User: The target is a DUF2835 family protein from Shewanellaceae: MEFTFSISVSAKQYLAFYQGAATHVDVIDDTGRHLQINARYFRSFVTVSGIQGRFKLTLDSNGSFIELNRL

The starting design is an antibody Fv: VH: EVQLQQSGTVLARPGASVKMSCEASGYISSDDELHWVKQRPGQGLEWIGAIELENGNTSYIQKFKGKAKLTAVTSTTSVYMELSSLTNEDSAVYYCTLEDLSDTNYYWGQGTLVTVSA VL: EIVLTQSPVTLSVTPGDSVSLSCRASRDVVFFLHWFQQTSHESPRLLIKYFDERASGIPSRFSGSGSGTDFTLSINSVETEDFGMYFCQQFKTDARTFGGGTKLEIK

Backbone model:
Amino acid sequence: MEFTFSISVSAKQYLAFYQGAATHVDVIDDTGRHLQINARYFRSFVTVSGIQGRFKLTLDSNGSFIELNRL
Amino acid sequence: EVQLQQSGTVLARPGASVKMSCEASGYISSDDELHWVKQRPGQGLEWIGAIELENGNTSYIQKFKGKAKLTAVTSTTSVYMELSSLTNEDSAVYYCTLEDLSDTNYYWGQGTLVTVSA
Amino acid sequence: EIVLTQSPVTLSVTPGDSVSLSCRASRDVVFFLHWFQQTSHESPRLLIKYFDERASGIPSRFSGSGSGTDFTLSINSVETEDFGMYFCQQFKTDARTFGGGTKLEIK
Repeated sequence: MEFTFSISVSAKQYLAFYQGAATHVDVIDDTGRHLQINARYFRSFVTVSGIQGRFKLTLDSNGSFIELNRL
Repeated sequence: EVQLQQSGTVLARPGASVKMSCEASGYISSDDELHWVKQRPGQGLEWIGAIELENGNTSYIQKFKGKAKLTAVTSTTSVYMELSSLTNEDSAVYYCTLEDLSDTNYYWGQGTLVTVSA
Repeated sequence: EIVLTQSPVTLSVTPGDSVSLSCRASRDVVFFLHWFQQTSHESPRLLIKYFDERASGIPSRFSGSGSGTDFTLSINSVETEDFGMYFCQQFKTDARTFGGGTKLEIK
């Protein structure tokens, strides 16, 4: 299963997800589906400006994480 | 408090494989990761890889891809590392460490000494 | 993979001296850098997290600073229990790396 979405999260906001009780980032994909993505999968994309851009999430048939790619 | 108990010292011959264990006790979140670190005598720390406890997803530094294999048993919070095709360069202490992501804390095992000799 | 270069390799000091240890990254690691301490033959322990935040139970004489590619661990008034190895680690990427370490030894 593939999901495409836009995200805009500041560096401070990302760190709060990564360190805090809520370890997941909530996004709405391009078709309106609600996704909860573990913040760890965004770490390599983080800059001093946070996370900005469009992404593709790939899950297997059971809904388990396969990969997260910048588009 | 989380505690990690590692398996005992291994004496192995070149070309063999070794499988060592790291067993966690105490409260463990499914979001936690377990990492493996190598330290040769008188040398620094070398990161090998990690395994996510929730899903078994692994990551490795390039040097250890195909050399190390990490597996987890979800029912017991036990993690294993298998090293294949052993050489003298594999003689080291191997640490496991649990990364608690919610509080940014690290719990370390006592280390497993591996000695490879003919 | 991101290379961390620590300097100096060895630092010889007298208890009470104040020192700074350097860690330089080959690429920008933002704030994803930890410092670990290893004394004697014991397992390492987390000292400074996210480049500048002391881990739980770490004395205030330890502090971290820097950003991006250039990071410093400072120890104000070294105590005898501080002698040992200090390693930086980046965790910006999934494949984490350690620096080569700085040995803090008694003069």

How does it sit?

Expert: All structures and binding effects here are computed, not observed. Numbering runs sequentially along each chain.

VH Glu33 and Glu52 form salt bridges with the target's helical Arg40, while VH Glu52 and Asn55 hydrogen-bond to neighbouring Tyr41. VL Phe31, Phe32, Tyr50 and Phe91 cover a helical surface including the target's Tyr14, Leu15, Tyr18 and Arg43. VL Lys92 hydrogen-bonds to the target backbone at Ser44 and Val46. This design is our first template.

User: Suppose we introduce VL F31V/K92D. What happens to binding?

Expert: Predicted binding decreases sharply, and no reliable pose emerges. In the template, Phe31 in CDR-L1 rests on the target's Leu15, and Lys92 in CDR-L3 bonds to target backbone. Shrinking one and reversing the other's charge could each be costly.

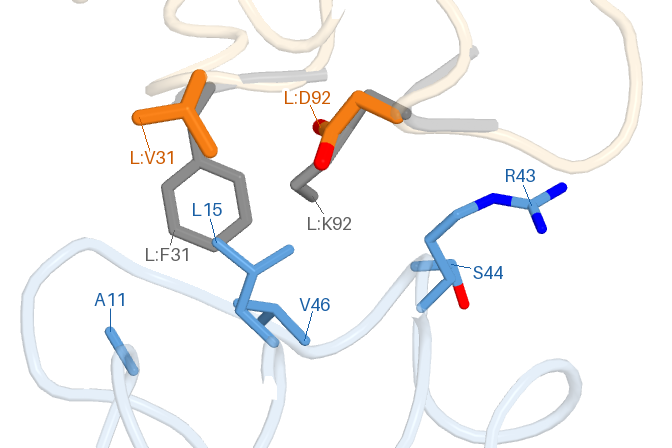
VL F31V/K92D overlaid on the template's pose near target Leu15, Ser44 and Val46, with old side chains gray, new ones orange and target residues blue. Only one of the repeated predictions is pictured each time, with dashes for its possible hydrogen bonds; only those that persist from model to model count as bonds in the text.

User: If we make VH N57Q with VL K92Y, do we lose affinity?

Expert: Yes, predicted affinity falls steeply, again without a trustworthy pose. Asn57 in CDR-H2 only grazes the target's Tyr41 and Phe65, so suspicion falls on replacing Lys92, whose flexible amine suits backbone carbonyls.

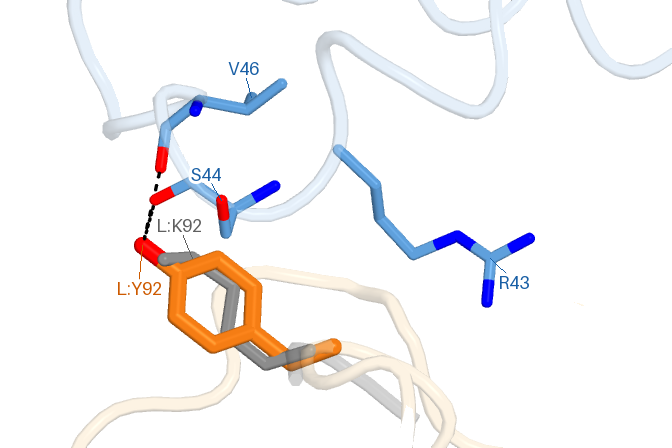
VL K92Y with target Arg43, Ser44 and Val46.

User: Consider VL Y50V/T93S. Does it raise, lower or preserve binding?

Expert: Raises it, in the predictions. In CDR-L2, Val50 keeps tyrosine's packing against the target's Leu15 and Tyr18 but gives up Gln19. Position 93 just brushes target Arg43 either way, and VL Asp94 loses its salt bridge to that arginine. Compact valine may fit the hydrophobic patch better, though neither swap is tested alone. This becomes the template.

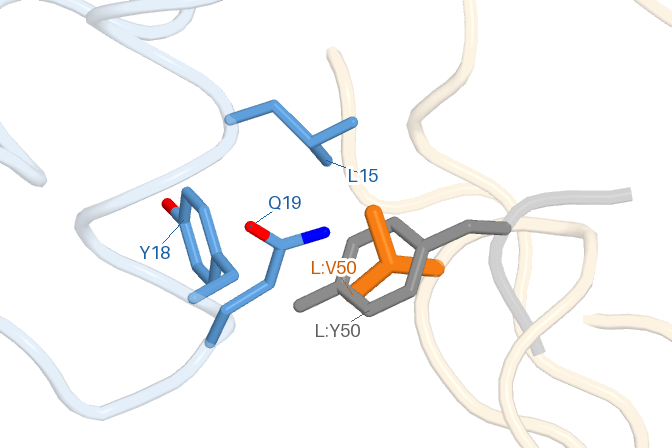
VL Y50V with target Leu15, Tyr18 and Gln19.

User: Would VH E33T hurt the binder's grip?

Expert: Yes, it is expected to weaken binding. Glu33 in CDR-H1 lies against the target's Arg40 and pairs with its charge. Threonine manages a hydrogen bond, apparently a poor substitute.

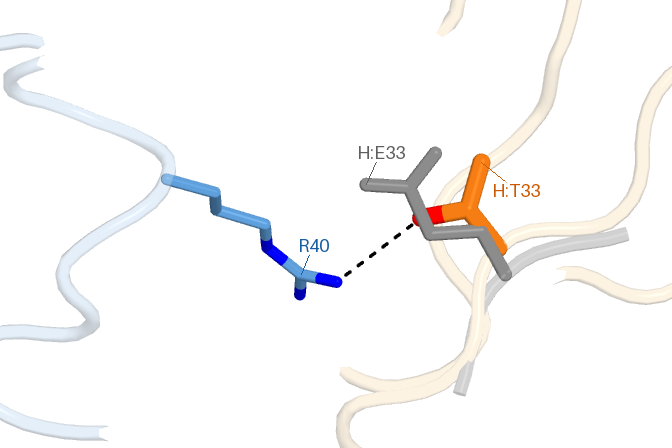
VH E33T with target Arg40.

User: Say whether VH N55D hurts or helps.

Expert: Hurts, as modelled. In the current template this CDR-H2 residue only skims the target's Tyr41, Ser64 and Phe65, and aspartate does likewise. The contacts don't explain the loss.

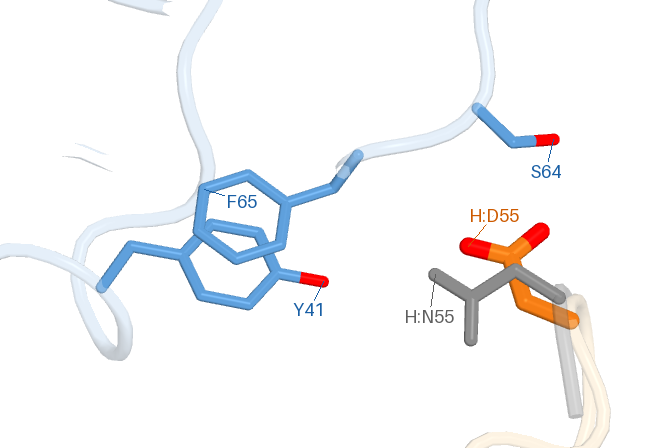
VH N55D with target Tyr41, Ser64 and Phe65.

User: Does VH E52D with VL K92M weaken or strengthen binding?

Expert: Weakens it greatly in the predictions, leaving no dependable pose. Shorter aspartate may not reach the target's Arg40 and Tyr41 as Glu52 does from CDR-H2, and methionine cannot donate Lys92's hydrogen bonds. Either could be responsible.

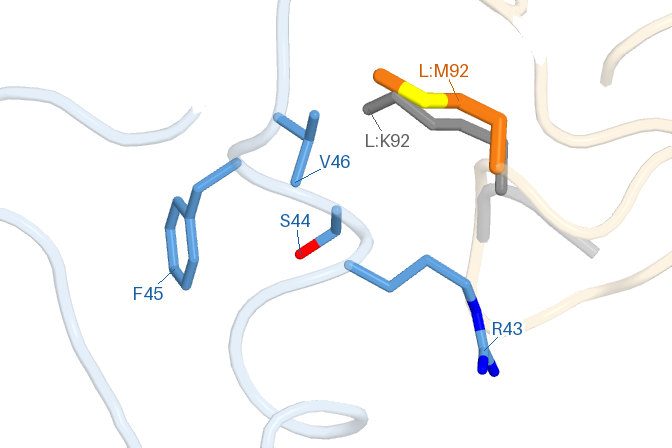
VL K92M with target Arg43, Ser44 and Val46.

User: What happens to binding with VL F31Y/F91S?

Expert: Computed binding drops a long way. Tyr31 keeps the contact with target Leu15, adds Ala11 and hydrogen-bonds to both backbones. Ser91 in CDR-L3 retains the backbone bond to target Arg43 but loses the ring's packing against Tyr18 and Arg43. That loss may outweigh the gains, which include VL Glu53 bonding to target Gln19 and a restored Asp94 salt bridge.

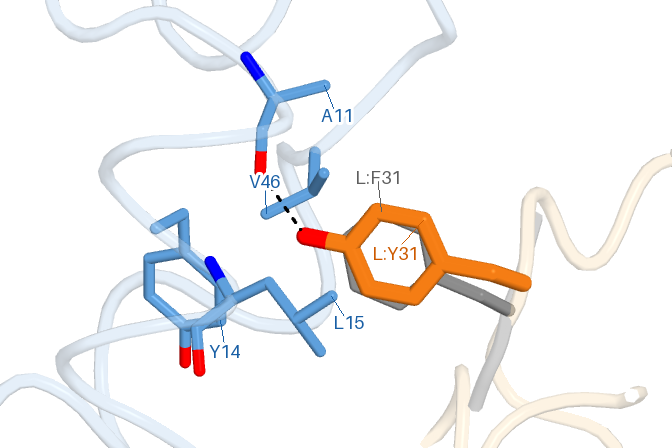
VL F31Y with target Ala11, Tyr14 and Leu15.

User: Do we lose affinity with VH N57L and VL F91G?

Expert: Yes, predicted affinity falls heavily. Leu57 trades a hydrogen bond to the backbone of target Phe65 for packing against that residue. Gly91, like serine, keeps only its backbone bond to Arg43. New VH hydrogen bonds to the target's Asn38, Tyr18 and Gly20 don't compensate, again suggesting the ring matters.

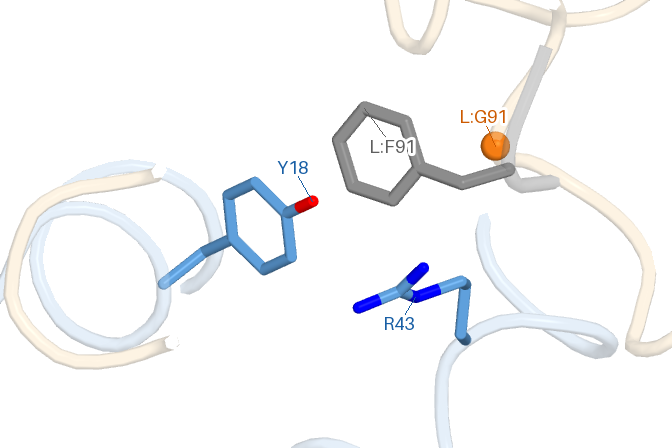
VL F91G with target Tyr18 and Arg43.

User: Consider VH E52T/L101I. Is binding raised, lowered or preserved?

Expert: Lowered, by prediction. Thr52 loses glutamate's hold on the target's Arg40 and Tyr41, while position 101 in CDR-H3 shifts from target Thr23 to Arg40. Contacts appear elsewhere with the target's Phe65, Tyr14 and Leu15, but losing the long acid plausibly costs more.

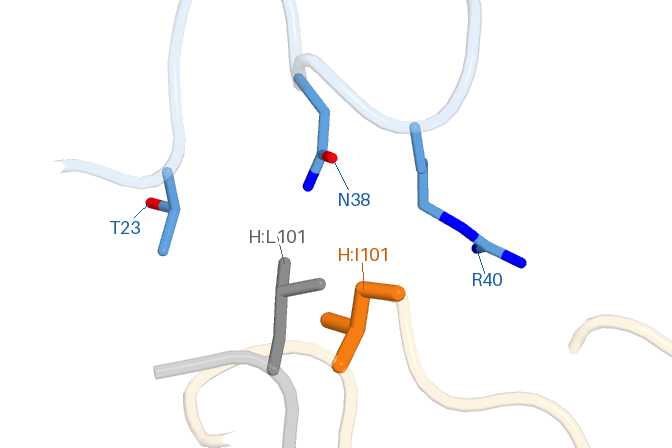
VH L101I with target Thr23, Asn38 and Arg40.

User: Would VH D31T hurt its grip on the target?

Expert: Yes, modelled binding weakens. Asp31 in CDR-H1 makes a backbone hydrogen bond to the target's Arg40; threonine loses it and merely grazes His24. Its branched, neutral side chain may seat the loop differently.

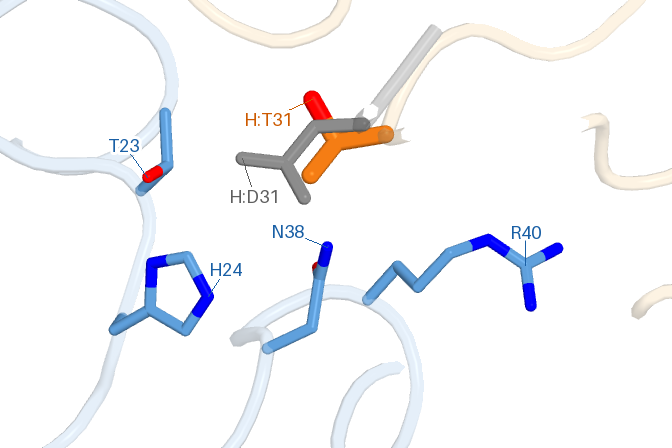
VH D31T with target Thr23, His24 and Arg40.

User: Say whether VH N55H hurts or helps binding.

Expert: It is predicted to hurt. Histidine turns a glancing contact with target Ser64 into packing, but VH Glu52 loses its hydrogen bond and packing with target Tyr41. The ring may disturb a more useful neighbour.

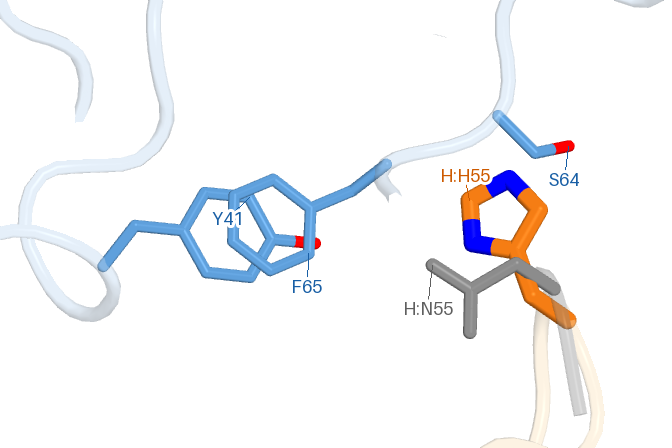
VH N55H with target Tyr41, Ser64 and Phe65.

User: Does VH N57L alone weaken or strengthen binding?

Expert: Strengthens it, as computed. Asparagine's backbone hydrogen bond gives way to leucine packing on the target's Phe65, and this aromatic loop residue seems to prefer a hydrophobic partner. That also points to VL F91G as the trouble in the earlier pairing. Leu57 joins the template.

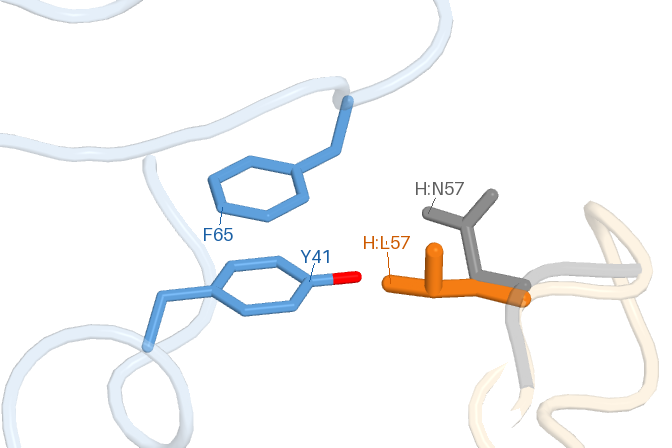
VH N57L with target Tyr41 and Phe65.

User: Suppose we introduce VH S102N with VL V30W. What happens?

Expert: Predicted binding decreases greatly. Position 102 in CDR-H3 hardly meets the target's Gly20 and Thr23 either way. In CDR-L1, Trp30 extends valine's contact with target Thr47 to Ala11, Val46 and Val48, but VL Phe31 loses target Ala11 and VL Val50 loses Leu15. The bulk may displace these neighbours.

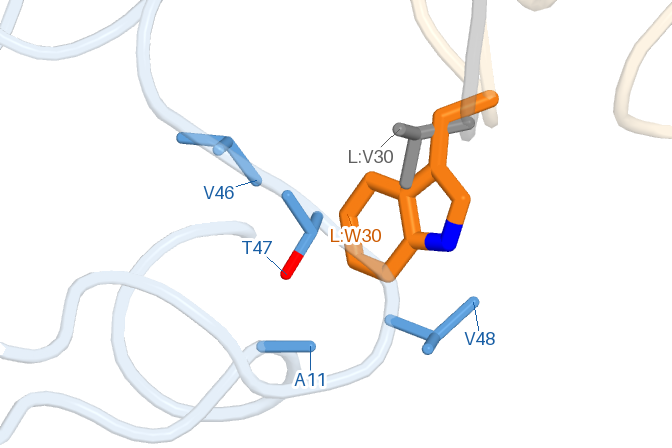
VL V30W with target Ala11, Val46, Thr47 and Val48.

User: If we make VL F91L, do we lose affinity?

Expert: Yes, computed affinity falls. Leucine preserves the contacts with target Tyr18 and Arg43, and VL Glu53 engages target Gln19, but VL Lys92 loses its bond to target Val46. A flat aromatic ring probably fits against tyrosine and arginine better.

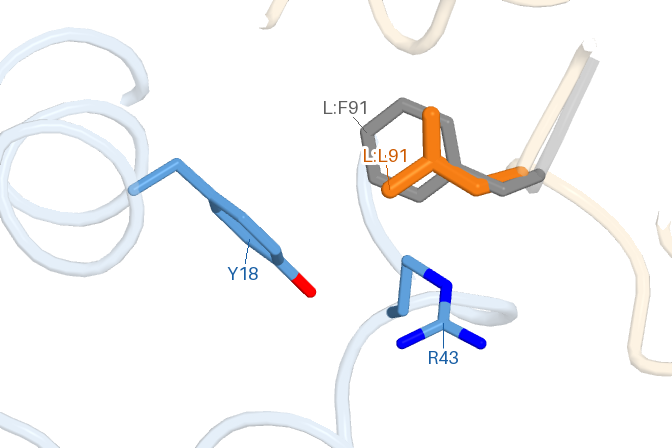
VL F91L with target Tyr18 and Arg43.

User: Consider VH E33G with VL V50T. Does it raise, lower or preserve binding?

Expert: Lowers it substantially, in the predictions. Glycine forfeits the salt bridge and packing with target Arg40. More polar Thr50 keeps target Leu15 but loses Tyr18, whose backbone also loses its bond from VH Thr104. Both swaps may contribute.

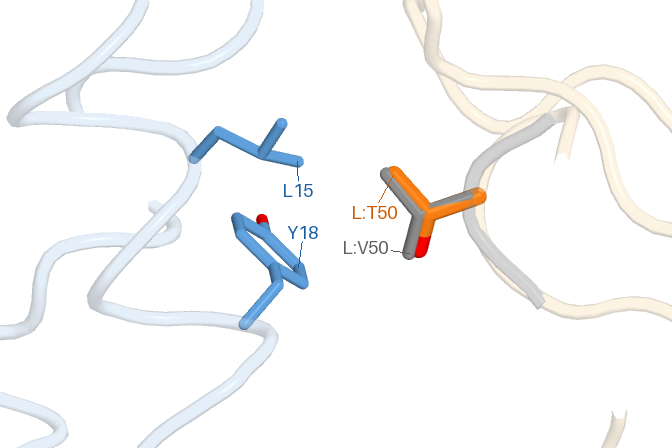
VL V50T with target Leu15 and Tyr18.

User: Would VH D31S with VL S93A hurt the grip?

Expert: Yes, weaker binding is expected. Ser31 keeps the backbone bond to target Arg40, and Ala93 brushes Arg43 as serine does. The contacts offer no explanation, though removing negative charge near Arg40 might matter.

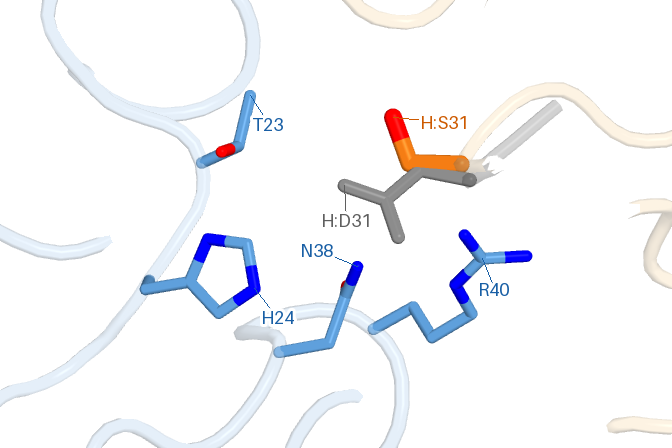
VH D31S with target Thr23, His24 and Arg40.

User: Say whether VH L57W hurts or helps.

Expert: Hurts badly, as modelled. Tryptophan abandons leucine's packing on target Phe65 and only grazes Ile66, while VH Glu52 stops packing against target Tyr41. It appears too large for the spot.

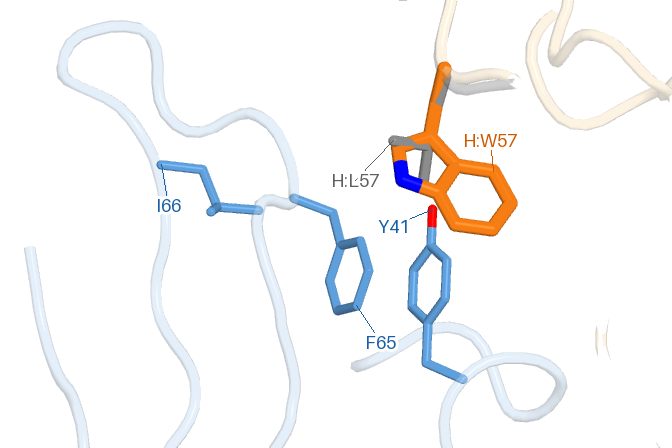
VH L57W with target Tyr41, Phe65 and Ile66.

User: Does VH D31E with VL E53S weaken or strengthen binding?

Expert: Neither; predicted binding is about steady. Glu31 keeps the charge and the backbone bond to target Arg40, adding a hydrogen bond to His24. Ser53 in CDR-L2 gives up faint contacts with target Tyr18 and Gln19. VL Val30 gains target Val46, while VH Thr104 loses its bond to Tyr18. The changes may cancel, and the template stays.

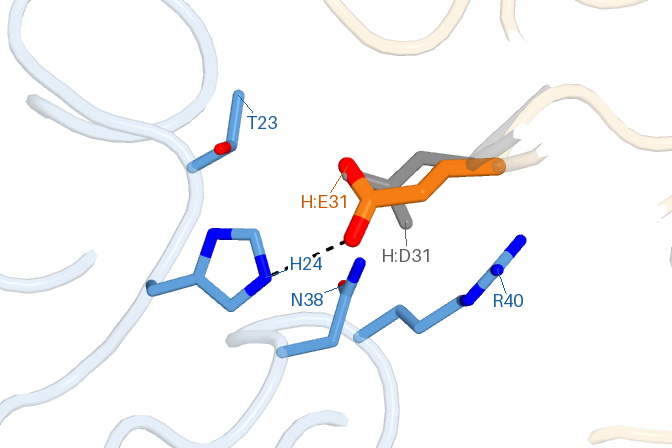
VH D31E with target Thr23, His24 and Arg40.

User: Which design comes out best?

Expert: The one carrying VH N57L and VL Y50V/T93S: VH: EVQLQQSGTVLARPGASVKMSCEASGYISSDDELHWVKQRPGQGLEWIGAIELENGLTSYIQKFKGKAKLTAVTSTTSVYMELSSLTNEDSAVYYCTLEDLSDTNYYWGQGTLVTVSA VL: EIVLTQSPVTLSVTPGDSVSLSCRASRDVVFFLHWFQQTSHESPRLLIKVFDERASGIPSRFSGSGSGTDFTLSINSVETEDFGMYFCQQFKSDARTFGGGTKLEIK

It is predicted to bind far better than the start, with moderate confidence in the modelled interface.

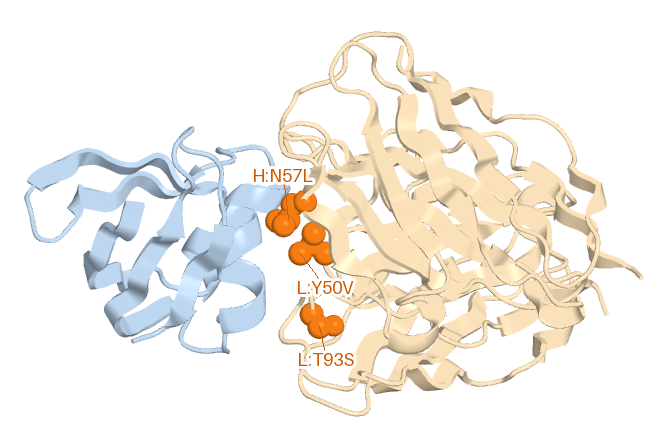
The final complex, with the target pale blue, the binder pale orange and side chains that differ from the start as orange spheres.

User: So what does this target want from a binder?

Expert: The predictions favor long acids at VH 33 and 52 around the target's Arg40 and Tyr41, with an acid at VH 31 and asparagine at VH 55. They favor moderately sized hydrophobes at VH 57 against target Phe65 and, less certainly, at VL 50 against Leu15 and Tyr18. VL 91 does best with phenylalanine against the target's Tyr18 and Arg43, alongside the packing from VL Phe31 and Phe32. VL Lys92 looks worth keeping for its bonds to target backbone, although it is only ever replaced alongside another swap.

The predictions argue against stripping those acids, shrinking VL Phe91, or placing tryptophan at VH 57 and probably VL 30. Extra contacts seem to count for little when they unseat existing ones.